Side-chain swaps in a nanobody against a Brevibacillus LuxR family regulator

The target was a LuxR family transcriptional regulator from Brevibacillus: MTENQLLDKLMNGVSEKYGLTPQESKVLAMLLQGYSIPQVAVHLEVSPYTAEKHSQTVLRKLNIMYKRELPFWLLKEMETVKGMVKL

The starting binder was a nanobody: QVQLQESGGGLVQPGGSLRLSCAASGFTHPSIIEYWVRQAPEKGLEWVSTILVNEGNTYYADSVKGRFTVSRDNAKNTLYLQMNSLKPEDAAQYYCAKLWLDSNVRLKAYRGQGTQVTVSS

Modelled complex:
């Protein structure tokens, strides 16, 4: 199994583990890519208020408090598949 | 086809400095995370340093804190590792890596071929 196949399983597992809807998984990806809330709103064609609510829902489901924790959360998730991307 | 080209390794005396570079080409998506790992002959891969590409936050292994600095030049799509006050235990093959999301929202990682750092008196 290649490193990228293991990462693909990680992302699929994250959606299932945390109960993310397809839209919420898309929001998670945008936040991980560094999109600001206004950029999320533009991409989803919603108000900034609605984009903020989606973002807060994703954070809540991941059991983290702040958007700035997302990259650290990702590093921790990757560590749980030890040997795939060594940290 | 993606490529990561590490450079800047070499032989240096203890207390010396080296600057490693990692030039990326062929990537169609921006990185989320870029990082350095190293491997010494008797050890597995050891994480050295991480940069969050968009946030700019940096993180370091305890063994290198205060001596190493990770940075990026966004225009050149190049990752750097400034290594100061080098110790014999820093001798290793150093690899850079990129982690990104592709168009199907799948996490992808790629690790370069590495550059050798040797520290000897």
């Amino acid at each position: 199994m290649t490193e990228n196949q293991l990462l693909d399983k990680l992302m699929n597992g994250v959606s299932e583990k945390y109960g993310l809807t397809p839209q919420e998984s898309k929001v998670l990806a945008m936040l991980l890519q560094g999109y600001s809330i206004p950029q999320v709103a533009v991409h989803l064609e919603v108000s900034p208020y609605t984009a903020e609510k989606h973002s807060q829902t994703v954070l809540r489901k991941l059991n983290i408090m702040y958007k700035r924790e997302l990259p650290f959360w990702l590093l921790k998730e990757m560590e749980t598949v030890k040997g795939m991307v060594k940290l | 086809q993606v490529q990561l080209q590490e450079s800047g390794g070499g032989l240096v005396q203890p207390g010396g400095s080296l600057r490693l570079s990692c030039a990326a080409s062929g990537f169609t998506h921006p990185s989320i995370i870029e990082y350095w790992v190293r491997q010494a002959p008797e050890k597995g891969l050891e994480w050295v340093s991480t940069i969050l590409v968009n946030e700019g936050n940096t993180y370091y292994a305890d063994s290198v804190k205060g001596r190493f600095t990770v940075s990026r030049d966004n225009a050149k799509n190049t990752l750097y590792l400034q290594m100061n006050s080098l110790k014999p235990e820093d001798a290793a093959q150093y690899y850079c890596a990129k982690l990104w999301l592709d168009s199907n929202v799948r996490l992808k990682a790629y690790r370069g071929q590495g550059t050798q750092v040797t520290v000897s008196s």

The site was mostly helical. It included the target's polar E3, N4 and D8, nonpolar L7 and M11, a stretch from K26 to Q33, a hydrophobic patch from P71 to M78, and the tail from M84 to L87. Numbering is sequential along each chain, and swaps always refer to the binder.

None of these nanobodies was made or tested, so every structure and outcome is a prediction. Each variant was compared with the reference, the best design up to that point. The first reference was the starting binder, which could not be placed reliably on the target.

Predicted binding deteriorated after L101->Q/L107->Y, both in the third binding loop, CDR3. Two leucines became more polar residues, possibly removing useful hydrophobic surface, but neither design had a dependable pose in which to check this.

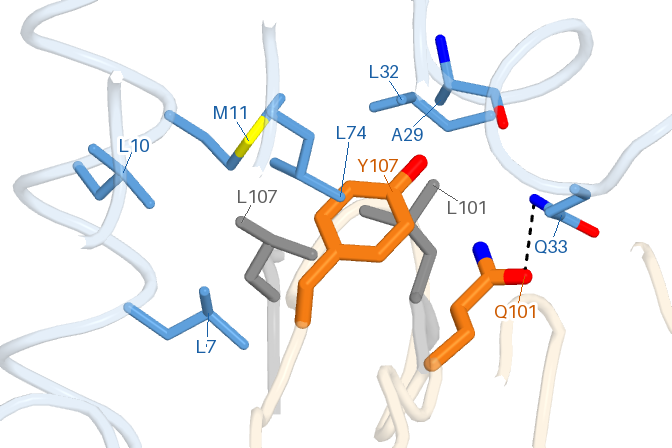
L101->Q and L107->Y near target L7, M11, L32 and Q33, with old side chains in gray, new ones in orange and target residues in blue. Only one of the repeated predictions is pictured each time, with dashes for its possible hydrogen bonds; the text follows the consensus of the predictions, so the two can differ.

The computed outcome for L52->K/K108->R, in CDR2 and CDR3 respectively, was a loss. One swap put a charge in place of a hydrophobic side chain, and the other exchanged two positive residues. With the binder's position still uncertain, no contacts explained the result.

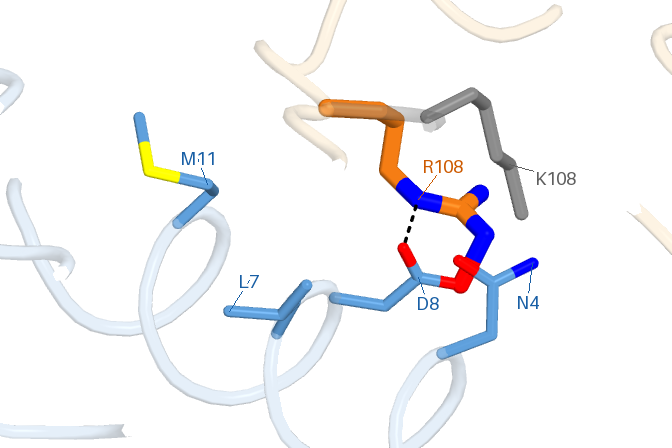
K108->R beside target N4, L7, D8 and M11.

Introducing V105->L/K108->R into CDR3 greatly increased predicted affinity, and this variant became the reference. The binder now had a well-defined pose. Its L105 lay against target K26 and A29, while R108 rested on target N4, hydrogen-bonded to that residue's backbone and formed a salt bridge with D8. Leucine reaches farther than valine, and arginine can donate hydrogen bonds across a broader span than lysine, so both may have helped. Arginine had not been enough alongside L52->K, however.

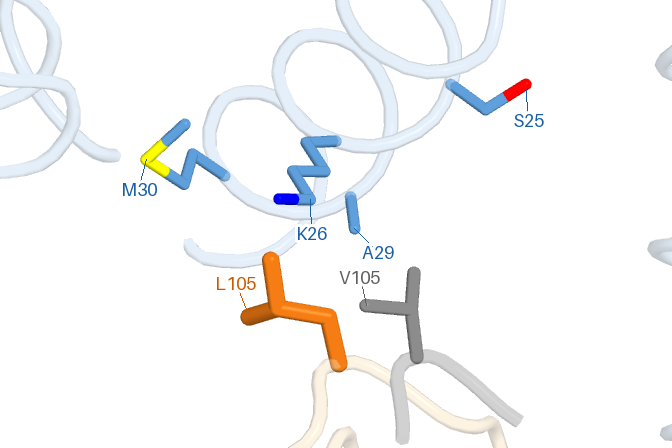
V105->L with target S25, K26, A29 and M30.

With Y59->I/R108->S, modelled affinity fell sharply, and the pose became uncertain. In the reference, Y59 of CDR2 had covered target F72 and L75. Isoleucine lacks that broad aromatic face, and serine is too short and neutral to reproduce the salt bridge to target D8. Either loss could have mattered.

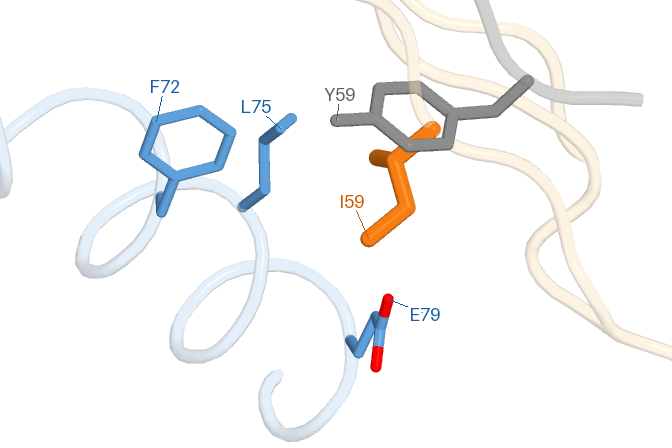
Y59->I near target F72, L75 and E79.

Predicted binding deteriorated badly after I33->V/R108->T, leaving no reliable placement. The binder's I33, in CDR1, had sat against target L74 and L75, and valine offers one carbon less to that surface. Threonine was the more drastic chemical change, giving up arginine's reach and charge, although the pairing hid each swap's share.

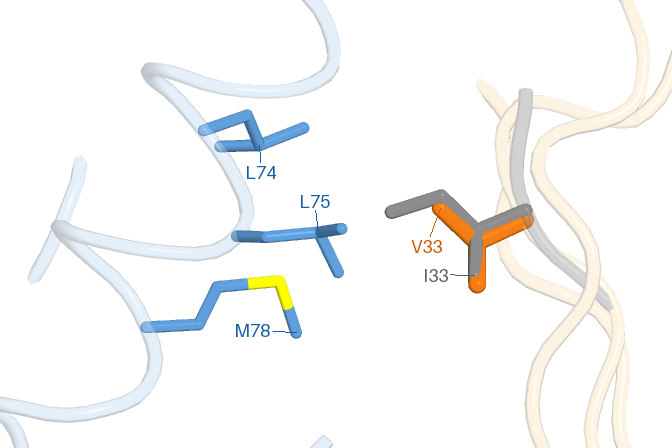
I33->V by target L74, L75 and M78, with the variant overlaid on the reference pose.

Against the reference, L99->I/L107->R was a large predicted loss. Binder L99 had touched target L7 and M78, and L107 had nestled among L7, M11 and L74. The variant had no trustworthy pose. Burying arginine among those nonpolar residues would probably be costly, and isoleucine's branch near the backbone may also have fitted poorly at 99.

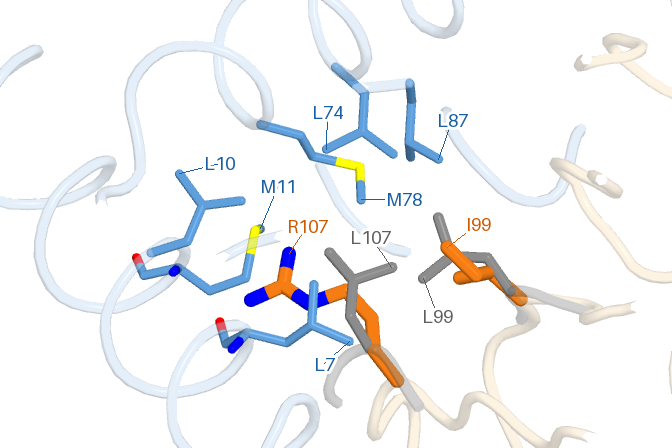
L99->I and L107->R superimposed on the reference pose, among target L7, M11, L74 and M78.

Introducing L52->Y/A109->P greatly decreased expected affinity and left the binding orientation unresolved. The binder's A109 had contacted target E3 and made a backbone hydrogen bond to N4. Proline restricts the backbone and has no amide hydrogen, which could disrupt that arrangement. Tyrosine may also have been too bulky where L52 had met target P71 and L75.

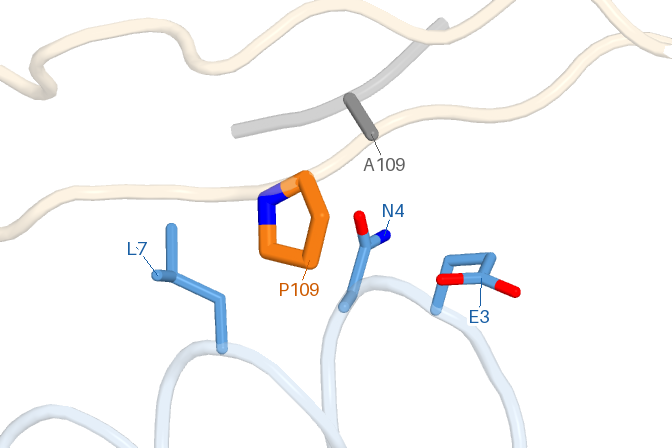
A109->P next to target E3, N4 and L7.

With L107->I/R108->I, computed affinity dropped steeply, and no dependable pose emerged. Isoleucine kept position 107 hydrophobic but changed the shape offered to target L7, M11 and L74. At 108, its side chain could supply neither the hydrogen bond to target N4 nor the charge to pair with D8.

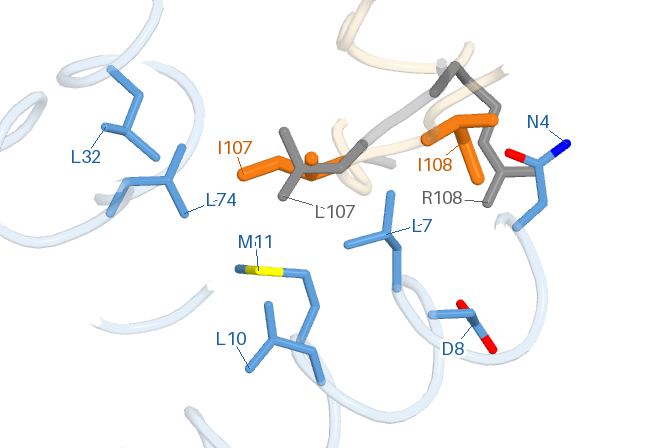
L107->I and R108->I with target N4, L7, D8, M11 and L74.

Modelled binding became much weaker after Y35->H/R108->H, and the binder's placement was again unclear. In CDR1, Y35 had hydrogen-bonded to target E3 and leaned on L87. Histidine can form hydrogen bonds too, but it is shorter than both residues it replaced and mostly uncharged at neutral pH, so it may have been a poor substitute at either position.

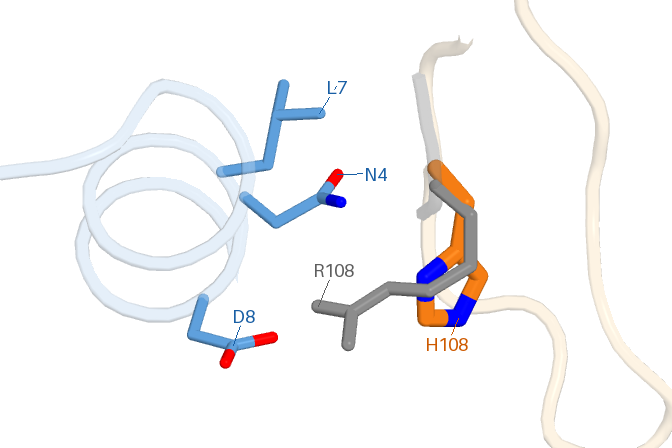
R108->H near target N4, L7 and D8, with the variant placed on the reference pose.

The predicted outcome for L52->V/R108->H was a heavy loss. This time the binder settled in a shifted position, with V52 touching target Q33 rather than P71 and L75. Its H108 hydrogen-bonded to target D8 and N12, without the earlier salt bridge or bond to N4. Elsewhere, binder W47 picked up target F72 and L75, while Y35 lost its bond to target E3 and I33 left target L75. The new contacts apparently did not make up for the old ones.

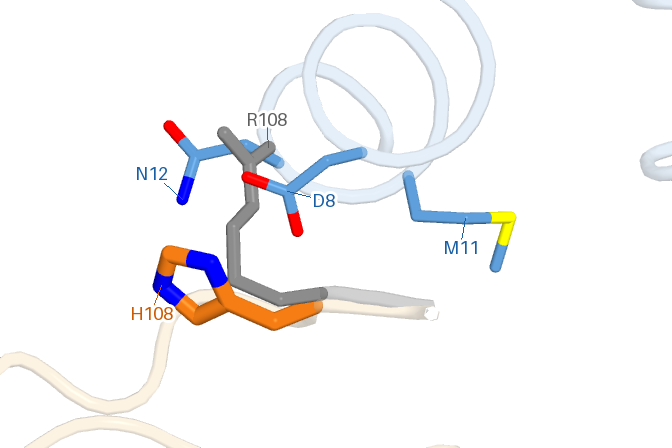
R108->H with target D8, M11 and N12, with the reference binder overlaid on the variant's pose.

Introducing L52->D/A109->K lowered predicted affinity by a wide margin. The binder's K109 gained a salt bridge with target E3 and a hydrogen bond to the backbone of K86, but lost the backbone bond to N4. Binder D52 kept contact with target P71 and lost L75, and the bond between Y35 and target E3 also disappeared. Placing a carboxylate beside a hydrophobic patch may have cost more than the salt bridge returned.

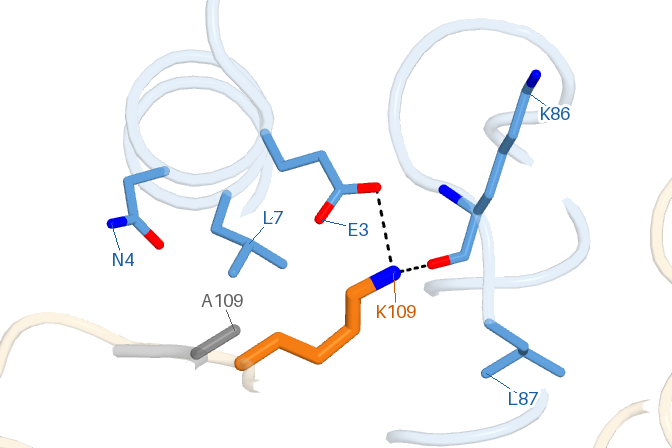
A109->K among target E3, N4, K86 and L87.

With I33->Y/L101->F, modelled affinity rose, and both swaps passed into the reference. Binder Y33 kept the contacts with target L74 and L75 and reached P71, hydrogen-bonding to its backbone. Binder F101 still met target A29, L32 and Q33 and added M11, although the backbone hydrogen bond to Q33 was lost. The larger rings plausibly covered these mostly nonpolar surfaces better, but neither was tried alone.

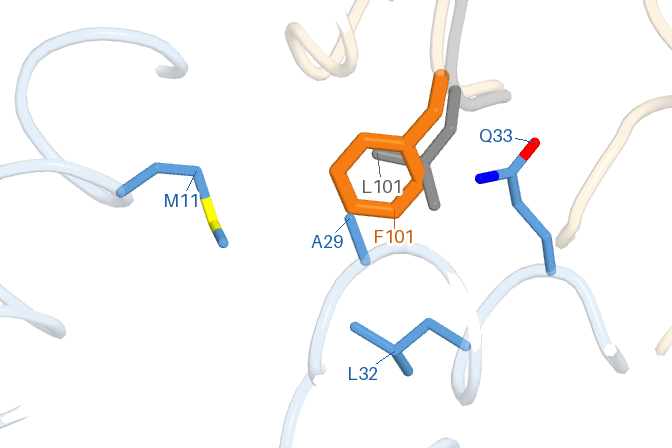
L101->F against target M11, A29, L32 and Q33.

Expected binding deteriorated severely after L105->Q/R108->L, and the pose could no longer be trusted. Glutamine brought a polar amide to where leucine had lain on target K26 and A29, while leucine removed the charge facing target D8. Each swap seems to have offered the opposite of the chemistry its surroundings suited.

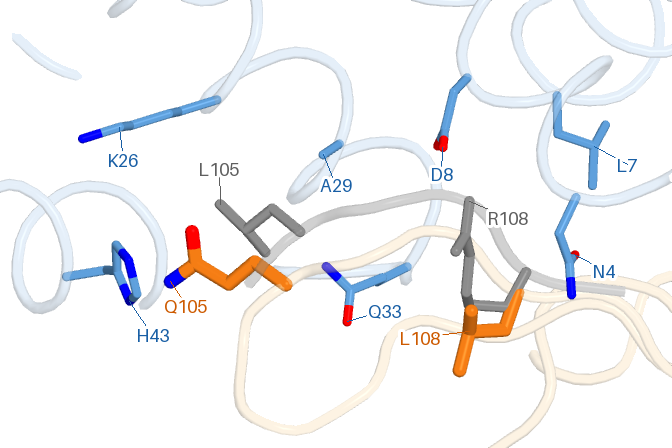
L105->Q and R108->L overlaid on the reference pose, near target N4, D8, K26 and A29.

The computed result for Y35->Q/A109->I was a gain, making this variant the reference. In the preceding reference, Y35 touched target L87 but no longer bonded to E3. Glutamine kept the L87 contact and added a hydrogen bond to the backbone of target K86. Binder I109 preserved alanine's contact with target E3 and backbone bond to N4 while extending to L7. Binder T50 and L99 also came against target L87. A closer fit around the tail, extra hydrophobic contact at 109, or both could account for the gain.

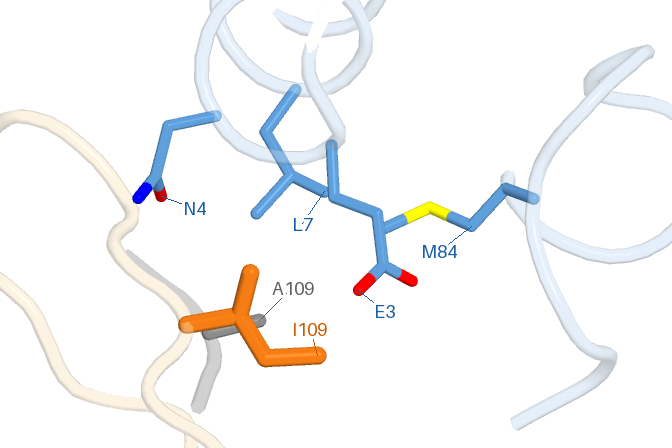
A109->I with target E3, N4, L7 and M84.

Introducing Y33->N/Y59->L left predicted affinity about unchanged, so the reference stayed. The two tyrosines had together covered target P71, F72, L74, L75 and M78, whereas their replacements only grazed L75. Binder Q35 lost its bond to target K86, and T50 and L99 parted from target L87, while L107 gained target L74. The contacts do not explain why so much could be shed at so little cost.

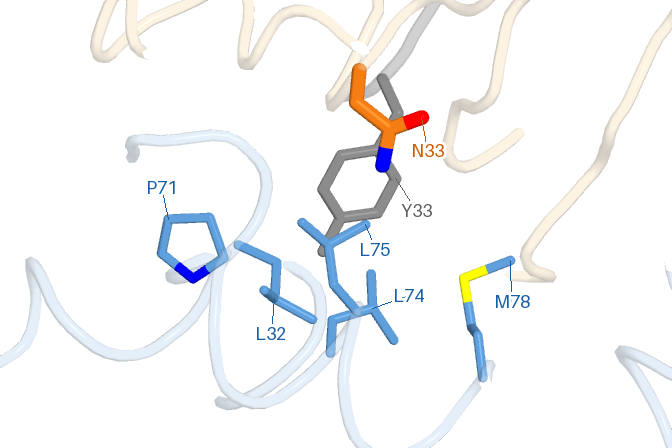
Y33->N near target P71, L74, L75 and M78.

With Q35->Y/E55->G, computed affinity fell far below that of the reference. The restored tyrosine touched target L87 without bonding to K86, and binder T50 and L99 lost hold of the tail, though similar losses had been tolerated in the previous variant. In CDR2, glycine gave up the contact E55 had made with target P71, and binder N57 came away from target F72. A more flexible CDR2 may therefore have contributed, but its effect could not be separated from that of the tyrosine.

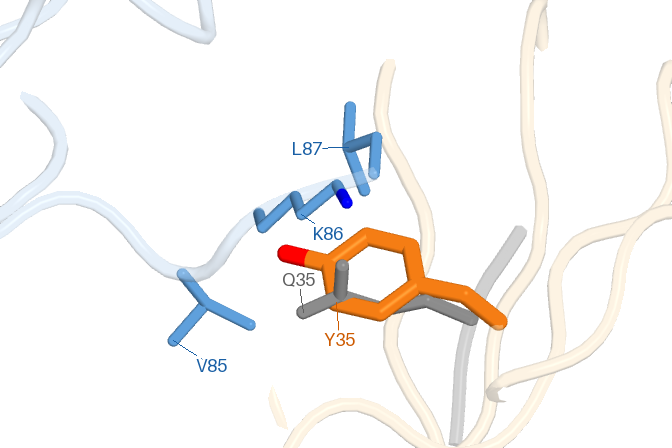
Q35->Y beside target V85, K86 and L87.

The best design overall carried I33->Y/Y35->Q/L101->F/V105->L/K108->R/A109->I. It had a confidently modelled interface and was predicted to bind far better than the start.

Its sequence was: QVQLQESGGGLVQPGGSLRLSCAASGFTHPSIYEQWVRQAPEKGLEWVSTILVNEGNTYYADSVKGRFTVSRDNAKNTLYLQMNSLKPEDAAQYYCAKLWFDSNLRLRIYRGQGTQVTVSS

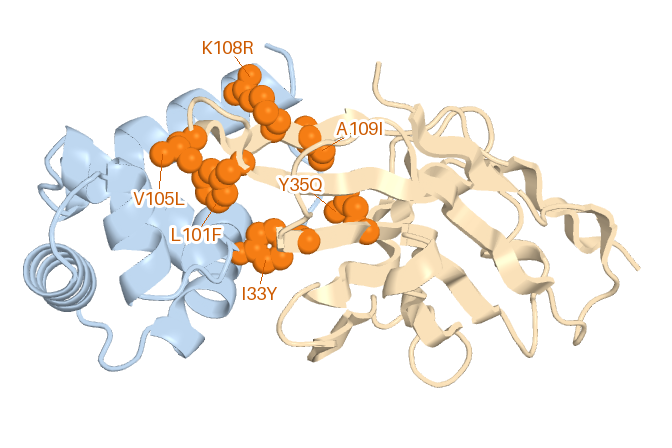
The whole final complex, with the target in pale blue, the binder in pale orange and side chains that differ from the start as orange spheres.

For this target, the predictions favored a largely hydrophobic CDR3 with a well-placed positive charge. Binder F101 and L105 covered the surface around target A29, while L99, L107 and I109 between them met target L7, M11, M78 and L87. Arginine at 108 linked target N4 and D8, and every variant that replaced it fared far worse, although each also carried a second swap.

Outside that loop, the favored design set L52, E55, N57 and Y59 against the target's P71 to L75 patch. Tyrosines suited positions 33 and 59, but a smaller pair did about as well. Glutamine at 35 bonded to the target's tail, supported by the binder's nonpolar framework residues V37, L45 and W47, and framework R111 paired with target E3.

Because all swaps came in pairs, the things to avoid are inferences too. The predictions argued against giving up R108, replacing leucine at 52 or 107 even with a similar side chain, putting polar residues at 101 or 105, and placing glycine at 55 or either proline or lysine at 109.